A tyrosine on a helix of this Sphingomonas peptidase offers a binder two things at once: a broad ring to lean on and a hydroxyl for hydrogen bonds. The site around it takes in more of that helix, an exposed stretch of strand and a nearby loop. Our binder is a 115-residue nanobody, numbered sequentially along the chain rather than by an antibody scheme.

The target sequence: MAIRISRYVLNGIKSLSADAAPREACGLLFGEGATIADFSVTQNVAANPHRHFEIDPAALFAALRAERRGGPRIQGYWHSHPSGDAQPSITDGAMAAPDGKLWAIVAAGEVLCWRAGGEGLHGRFMPVAFVEADEPSV

The starting nanobody: EVQLVESGGGLVQAGESLRLSCAASGSISRFLIIGWYRQPPGKQREGVAAITGKGSLIYAESVKGRFAISKANAKNTVYLQMNSLRPEDTAVYYCKVQLNVDIYWGQGTQVTVSS

A model of the two together, with the target as the first chain:
């Protein structure tokens, strides 16, 4: 099952990742159905942001509140690995809920996507193919 | 709380230009990302252009080379210069400003490009 991610989103999270290096950047992904059409950037509140990420809980709660009020739908999360490895870390696996959300990891100018669940890498992440899109299909 | 008001929309012929403005009621100097979005008739809202906090520029492929985003700090205003307009650029245009945890949207301004 392929996900569609707009090139605007891909370029945005790559640019934000480059801006933040050598720290990890992070944020949210928004869309409808199988399409990711928007993103946000959040502060990385991890104790060591060079090696880890933690989305600011205030930003997450604000996004959840907006979604409940009919705003943008949260489809997942993104973060960067300045190390260049686009696979989720063991720490990513320990932190992720098995909630079916999309995880996009930016490394070395590439984006790989994973779905958080009960199996796969670190018992949490199954790889997800995506196609690049210029505009949302729907 | 920041309020955003777009202006500069209107009806134009294909090939013409428009300049959109987005005036902010509060300071936007410490932004994480500022952008323009558009919602074409019957379609989902899509990203058009953005500036990151470090000044990197992001454009949708369909507008690259024709549109330019800029920011005037002294006026607390974001601009979208739209050149060589096409009928498919017809949409309601919105500005979006992300400060720290808060995301603000404007009410939108209509741009209609006739063939």
């Amino acid at each position: 099952m392929a996900i569609r991610i707009s090139r605007y989103v891909l370029n945005g999270i790559k640019s934000l990742s480059a801006d933040a290096a050598p720290r990890e950047a992070c944020g949210l992904l928004f869309g409808e159905g199988a399409t990711i059409a928007d993103f946000s950037v959040t502060q990385n509140v991890a104790a060591n942001p060079h090696r880890h990420f933690e989305i600011d809980p205030a930003a997450l709660f604000a996004a959840l509140r907006a979604e409940r009020r009919g705003g943008p739908r949260i489809q997942g999360y993104w973060h960067s690995h300045p190390s260049g490895d686009a696979q989720p870390s063991i720490t990513d696996g320990a932190m992720a809920a098995p909630d079916g959300k999309l995880w996009a990891i930016v490394a070395a100018g590439e984006v790989l996507c994973w779905r958080a669940g009960g199996e796969g890498l670190h018992g949490r992440f199954m790889p997800v193919a995506f196609v690049e899109a210029d505009e949302p299909s729907v | 709380e920041v309020q955003l008001v777009e202006s500069g929309g209107g009806l134009v012929q294909a090939g013409e230009s428009l300049r959109l403005s987005c005036a902010a009621s509060g300071s936007i100097s410490r932004f994480l990302i500022i952008g323009w979005y558009r919602q074409p008739p019957g379609k989902q809202r899509e990203g058009v252009a953005a500036i990151t906090g470090k000044g990197s520029l992001i454009y949708a492929e369909s507008v690259k080379g024709r549109f330019a985003i800029s920011k005037a700090n002294a006026k607390n205003t974001v601009y979208l210069q739209m050149n060589s307009l096409r009928p498919e650029d017809t949409a309601v245009y919105y500005c979006k400003v992300q400060l720290n945890v808060d995301i603000y949207w404007g009410q939108g301004t209509q741009v209609t490009v006739s063939s």

Nothing here has been tested at the bench, so every structure and every change in binding is a model's prediction. Each mutant makes one swap in the parent sequence, meaning the best design so far.

We begin with Thr52→Val in the binder's CDR2, where threonine rests against the target's Leu16 and hydrogen-bonds to its Asp19. The predicted consequence is preserved binding, and the parent stays. Valine keeps Leu16 and reaches the target's Phe39, while both this position and the binder's Ser56 lose their bonds to Asp19. Extra nonpolar contact may offset the polar losses.

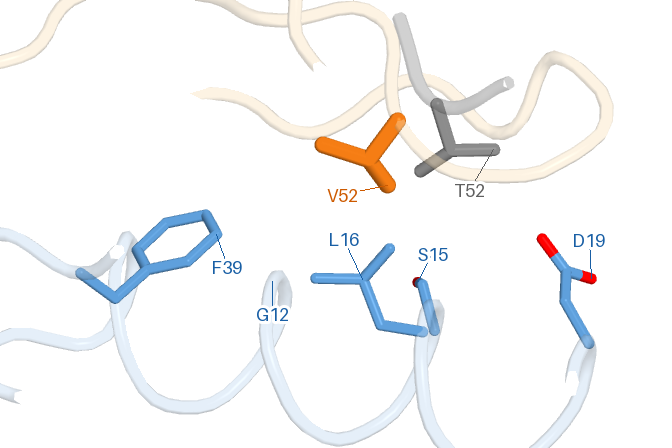
Thr52→Val near the target's Leu16, Asp19 and Phe39, with the old side chain gray, the new one orange and target residues blue. Throughout, dashed lines are the polar contacts of just the one model drawn; the description keeps to bonds found in a majority of the models.

Lys54→Tyr changes a CDR2 residue that lies against the target's Asp19 and hydrogen-bonds to its backbone. After this swap, the binder is expected to bind far more loosely, so lysine stays. Tyrosine finds no steady contact with the target. A flexible, positive side chain probably suits this acidic spot better than a rigid ring.

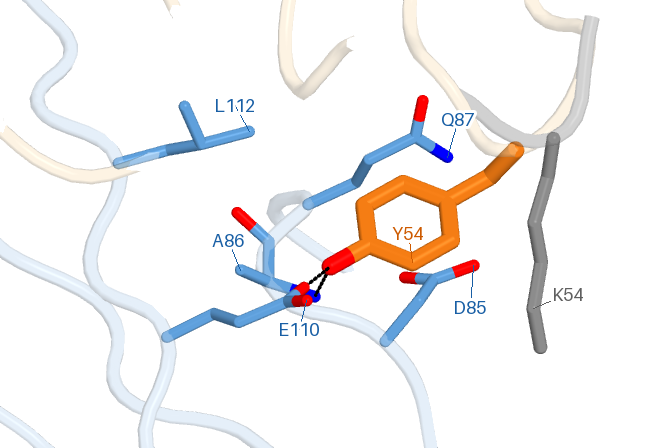
Lys54→Tyr, with the old binder laid onto the new pose, near the target's Asp85, Ala86, Gln87, Glu110 and Leu112.

In CDR3, Lys96→Phe replaces a residue that forms a salt bridge with the target's Asp38 and a hydrogen bond to the backbone of its Phe39. Bearing this swap, the binder is predicted to bind less strongly, and the mutant is dropped. The nanobody sits in a different pose, with no lasting target contact from the phenylalanine. The ring can make neither of lysine's bonds, which may have helped set the orientation.

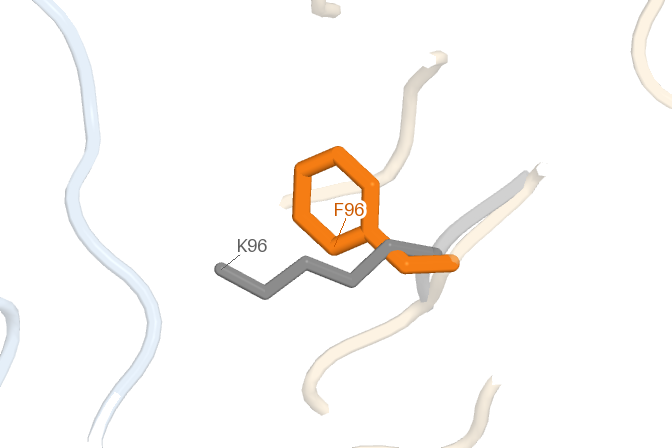
Lys96→Phe, with the old binder laid onto the new pose and no target residue close enough to draw.

Leu32→Ile rearranges a CDR1 side chain that leans on the target's Val41. Modelled binding is worse than the parent's, so leucine remains. Isoleucine still meets Val41, but the binder's neighboring Ile33 no longer does. Branching at the beta carbon, right beside the backbone, may disturb how this loop sits.

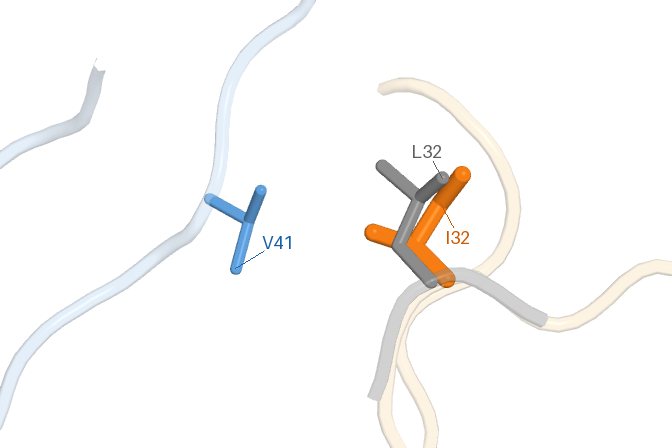
Leu32→Ile beside the target's Val41.

Asn100→Arg alters a CDR3 residue that only grazes the target's Gln43. This mutant's predicted affinity increases, and it becomes the parent. Arginine just brushes the target's Gln43 and Ala59, while the binder's Val101 loses touch with Ala59. These faint contacts do not explain the gain.

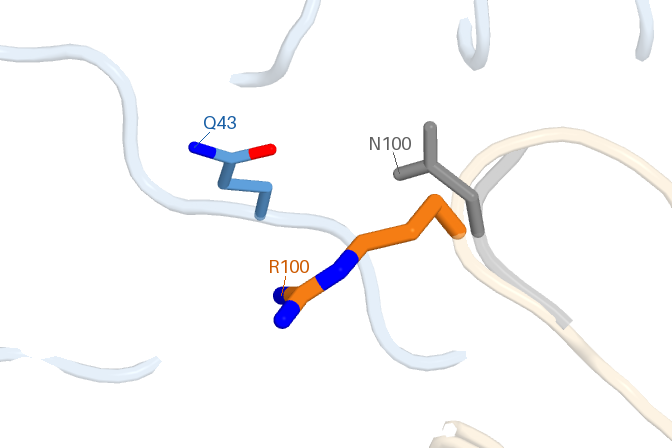
Asn100→Arg beside the target's Gln43.

Back in CDR1, Ile33→Leu changes a residue that sits against the target's Phe39 and Val41. Binding rises, according to the model, and leucine joins Arg100 in the parent. It keeps Phe39 and gives up Val41, and elsewhere the binder's Glu61 meets the target's Arg7. Leucine may simply have the better shape for the phenylalanine ring.

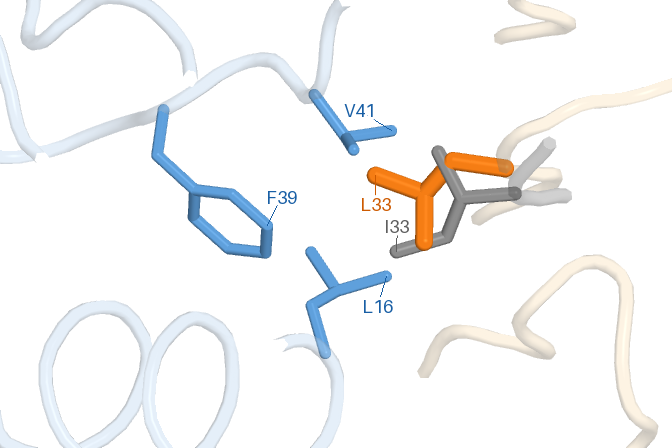
Ile33→Leu among the target's Leu16, Phe39 and Val41.

Val101→Leu enlarges a CDR3 residue resting on the target's Ala58. The computed consequence is weakened binding, so valine stays. Leucine touches both Ala58 and Ala59 on the target's helix, a reminder that more contact need not mean a better fit. The shallow alanine surface may suit valine's compact shape.

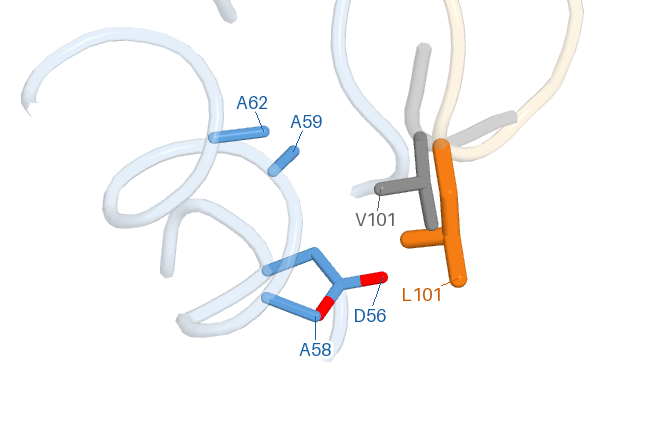
Val101→Leu near the target's Asp56, Ala58, Ala59 and Ala62.

Ile58→Pro replaces a CDR2 residue that spreads across Tyr8, Asn11, Gly12 and Ser15 of the target. Afterward, the binder is expected to bind about as before, and the parent is unchanged. Proline keeps only Asn11 and Ser15, and the binder's Thr52 and Ser56 lose their bonds to the target's Asp19. The binder's Leu57 now settles against the target's Leu16 and Phe39, which may compensate.

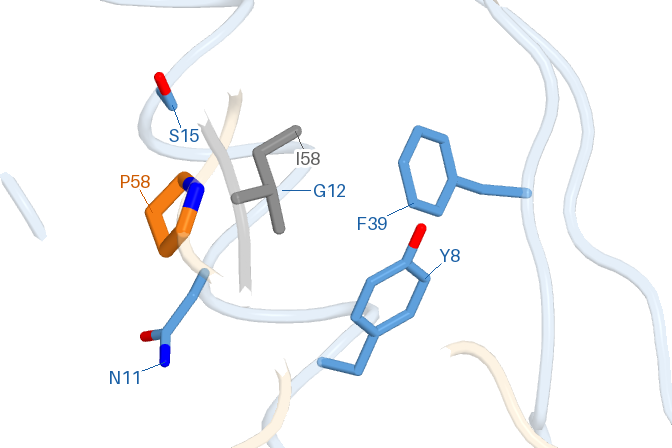
Ile58→Pro near the target's Tyr8, Asn11, Gly12, Ser15 and Phe39.

Nearby, Ser56→Pro removes a binder hydroxyl that hydrogen-bonds to the target's Asp19. With this swap, the binder is expected to bind much less strongly, so serine stays. Proline hardly reaches the target's Ser15 and Asp19, and the binder's Thr52 also loses its Asp19 bond. Earlier mutants tolerated losing both bonds, so proline's constraint on the backbone, with little new packing in return, may be the larger problem.

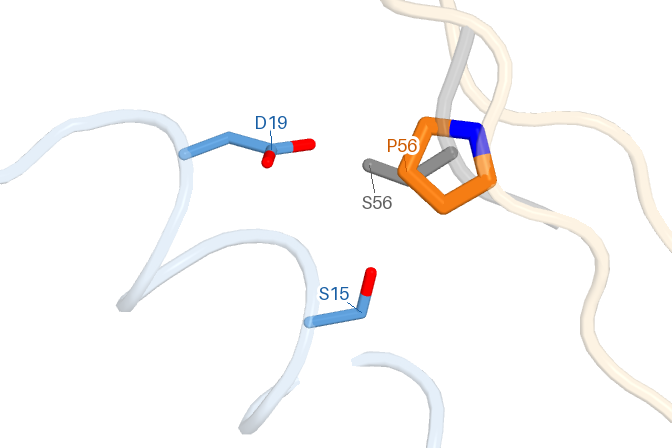
Ser56→Pro beside the target's Ser15 and Asp19.

Leu32→Ile returns, now in the parent carrying Leu33 and Arg100, where leucine still rests on the target's Val41. Predicted binding is far worse than the parent's, and the swap is discarded. Isoleucine keeps Val41, but a salt bridge that the parent makes between its Arg100 and the target's Asp56 disappears. A change of shape in CDR1 seems to reach into CDR3.

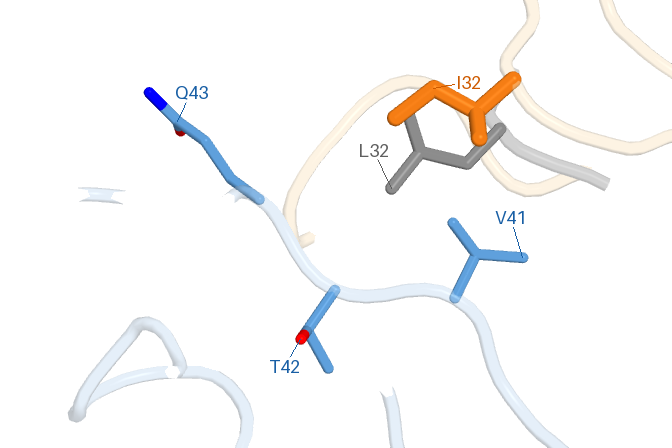
Leu32→Ile near the target's Val41, Thr42 and Gln43.

Arg100→Asn restores the binder's original residue in place of the arginine that pairs with the target's Asp56. The mutant's modelled affinity decreases, so arginine remains. Asparagine only skims the target's Gln43, although the binder's Val101 regains the target's Ala59. In this setting, the short, neutral side chain apparently cannot make up for the salt bridge.

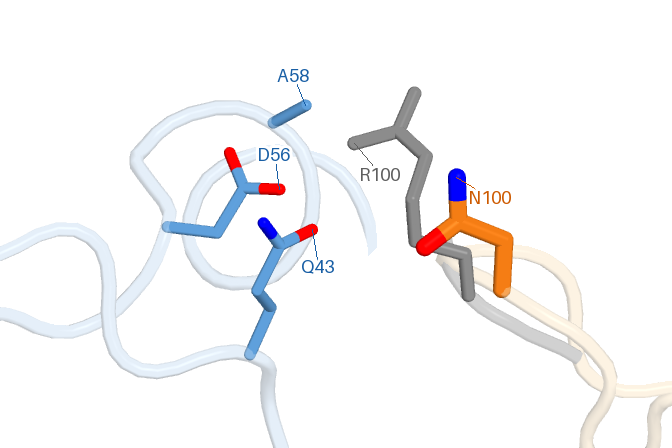
Arg100→Asn near the target's Gln43, Asp56 and Ala58.

Gln98→Asn shortens a CDR3 residue that lies against the target's Ser40 and Val41 and hydrogen-bonds to the Val41 backbone. The model has binding going up, and this mutant becomes the parent. Asparagine keeps the backbone bond and sheds the packing, while the binder's Arg100 now lies against the target's Gln43. A shorter amide may let the loop settle closer to the strand.

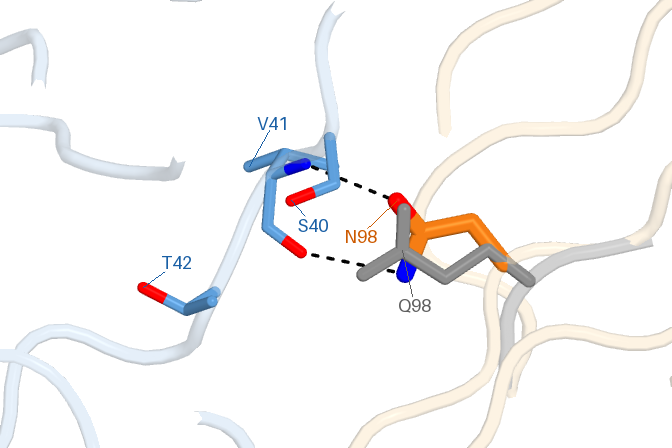
Gln98→Asn beside the target's Ser40, Val41 and Thr42.

With Asn98 in place, Arg100→Asn comes up again, replacing an arginine that both contacts the target's Gln43 and bridges to its Asp56. The predicted consequence is essentially unchanged binding, so the parent keeps arginine. This time asparagine sits against Gln43 and hydrogen-bonds to its backbone and to Asp56. Shortening residue 98 seems to bring those partners within reach, so a swap's effect can depend on its neighbors.

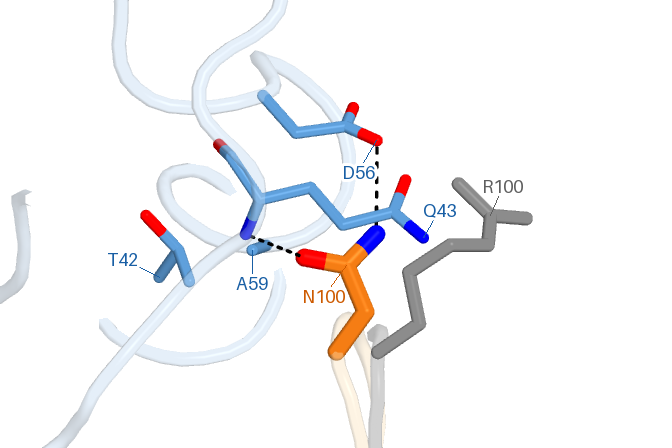
Arg100→Asn near the target's Thr42, Gln43, Asp56 and Ala59.

Val101→Pro puts a ring where the binder's valine touches the target's Ala58. After the swap, the binder is predicted to bind more loosely, and valine is retained. Like leucine, proline contacts both Ala58 and Ala59, so missing contacts are not the explanation. Valine may better suit the shape of the loop.

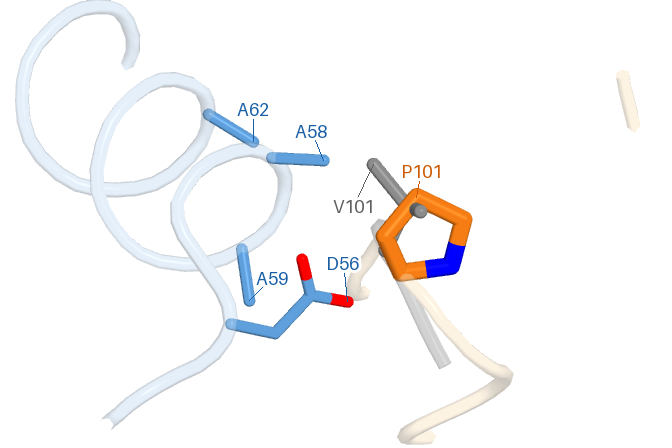
Val101→Pro near the target's Asp56, Ala58, Ala59 and Ala62.

Leu32→Val trims a CDR1 residue that now touches both Val41 and Thr42 of the target. Bearing valine, the binder is predicted to bind far less strongly, and leucine stays. Valine holds Val41 but loses Thr42, and new framework contacts elsewhere do not rescue it. Both valine and isoleucine are beta-branched, which suggests that this position needs leucine's more distant fork.

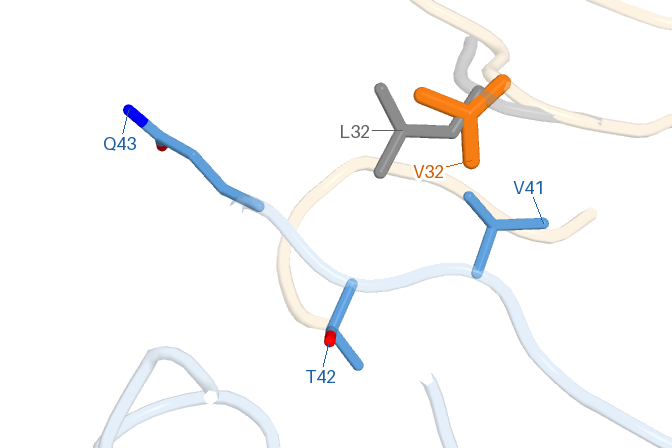
Leu32→Val near the target's Val41, Thr42 and Gln43.

The best design overall carries Ile33→Leu, Gln98→Asn and Asn100→Arg. It is predicted to bind far better than the starting nanobody, and its interface is modelled with confidence.

The final sequence: EVQLVESGGGLVQAGESLRLSCAASGSISRFLLIGWYRQPPGKQREGVAAITGKGSLIYAESVKGRFAISKANAKNTVYLQMNSLRPEDTAVYYCKVNLRVDIYWGQGTQVTVSS

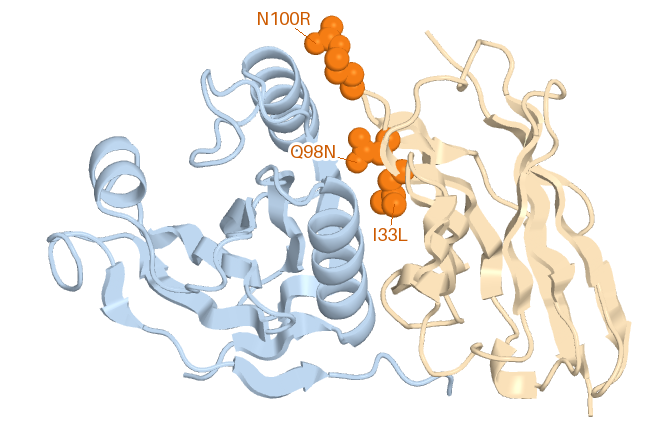
The final complex, with the target pale blue, the binder pale orange and the side chains that differ from the start as orange spheres.

So what does this target want? Along its strand, the predictions favor leucines at binder positions 32 and 33, covering the target's Val41, Thr42 and Phe39. They favor polar partners alongside: lysine at 96 for the target's Asp38 and Phe39 backbone, and a short amide at 98 for its Val41 backbone. Binder position 100 does best when it engages the target's Asp56, through arginine or, with Asn98 present, asparagine. Valine at 101 suits the target's Ala58.

On the helix side, the predictions favor keeping the binder's Lys54 and Ser56 facing the target's Asp19. Positions 52 and 58 are more forgiving, accepting valine and proline respectively. The binder's Tyr37, never varied, contacts the target's Tyr8 and Asp38. The swaps to avoid, by these predictions, are aromatic rings in place of Lys54 or Lys96, beta-branched residues at 32, proline at 56, and leucine or proline at 101.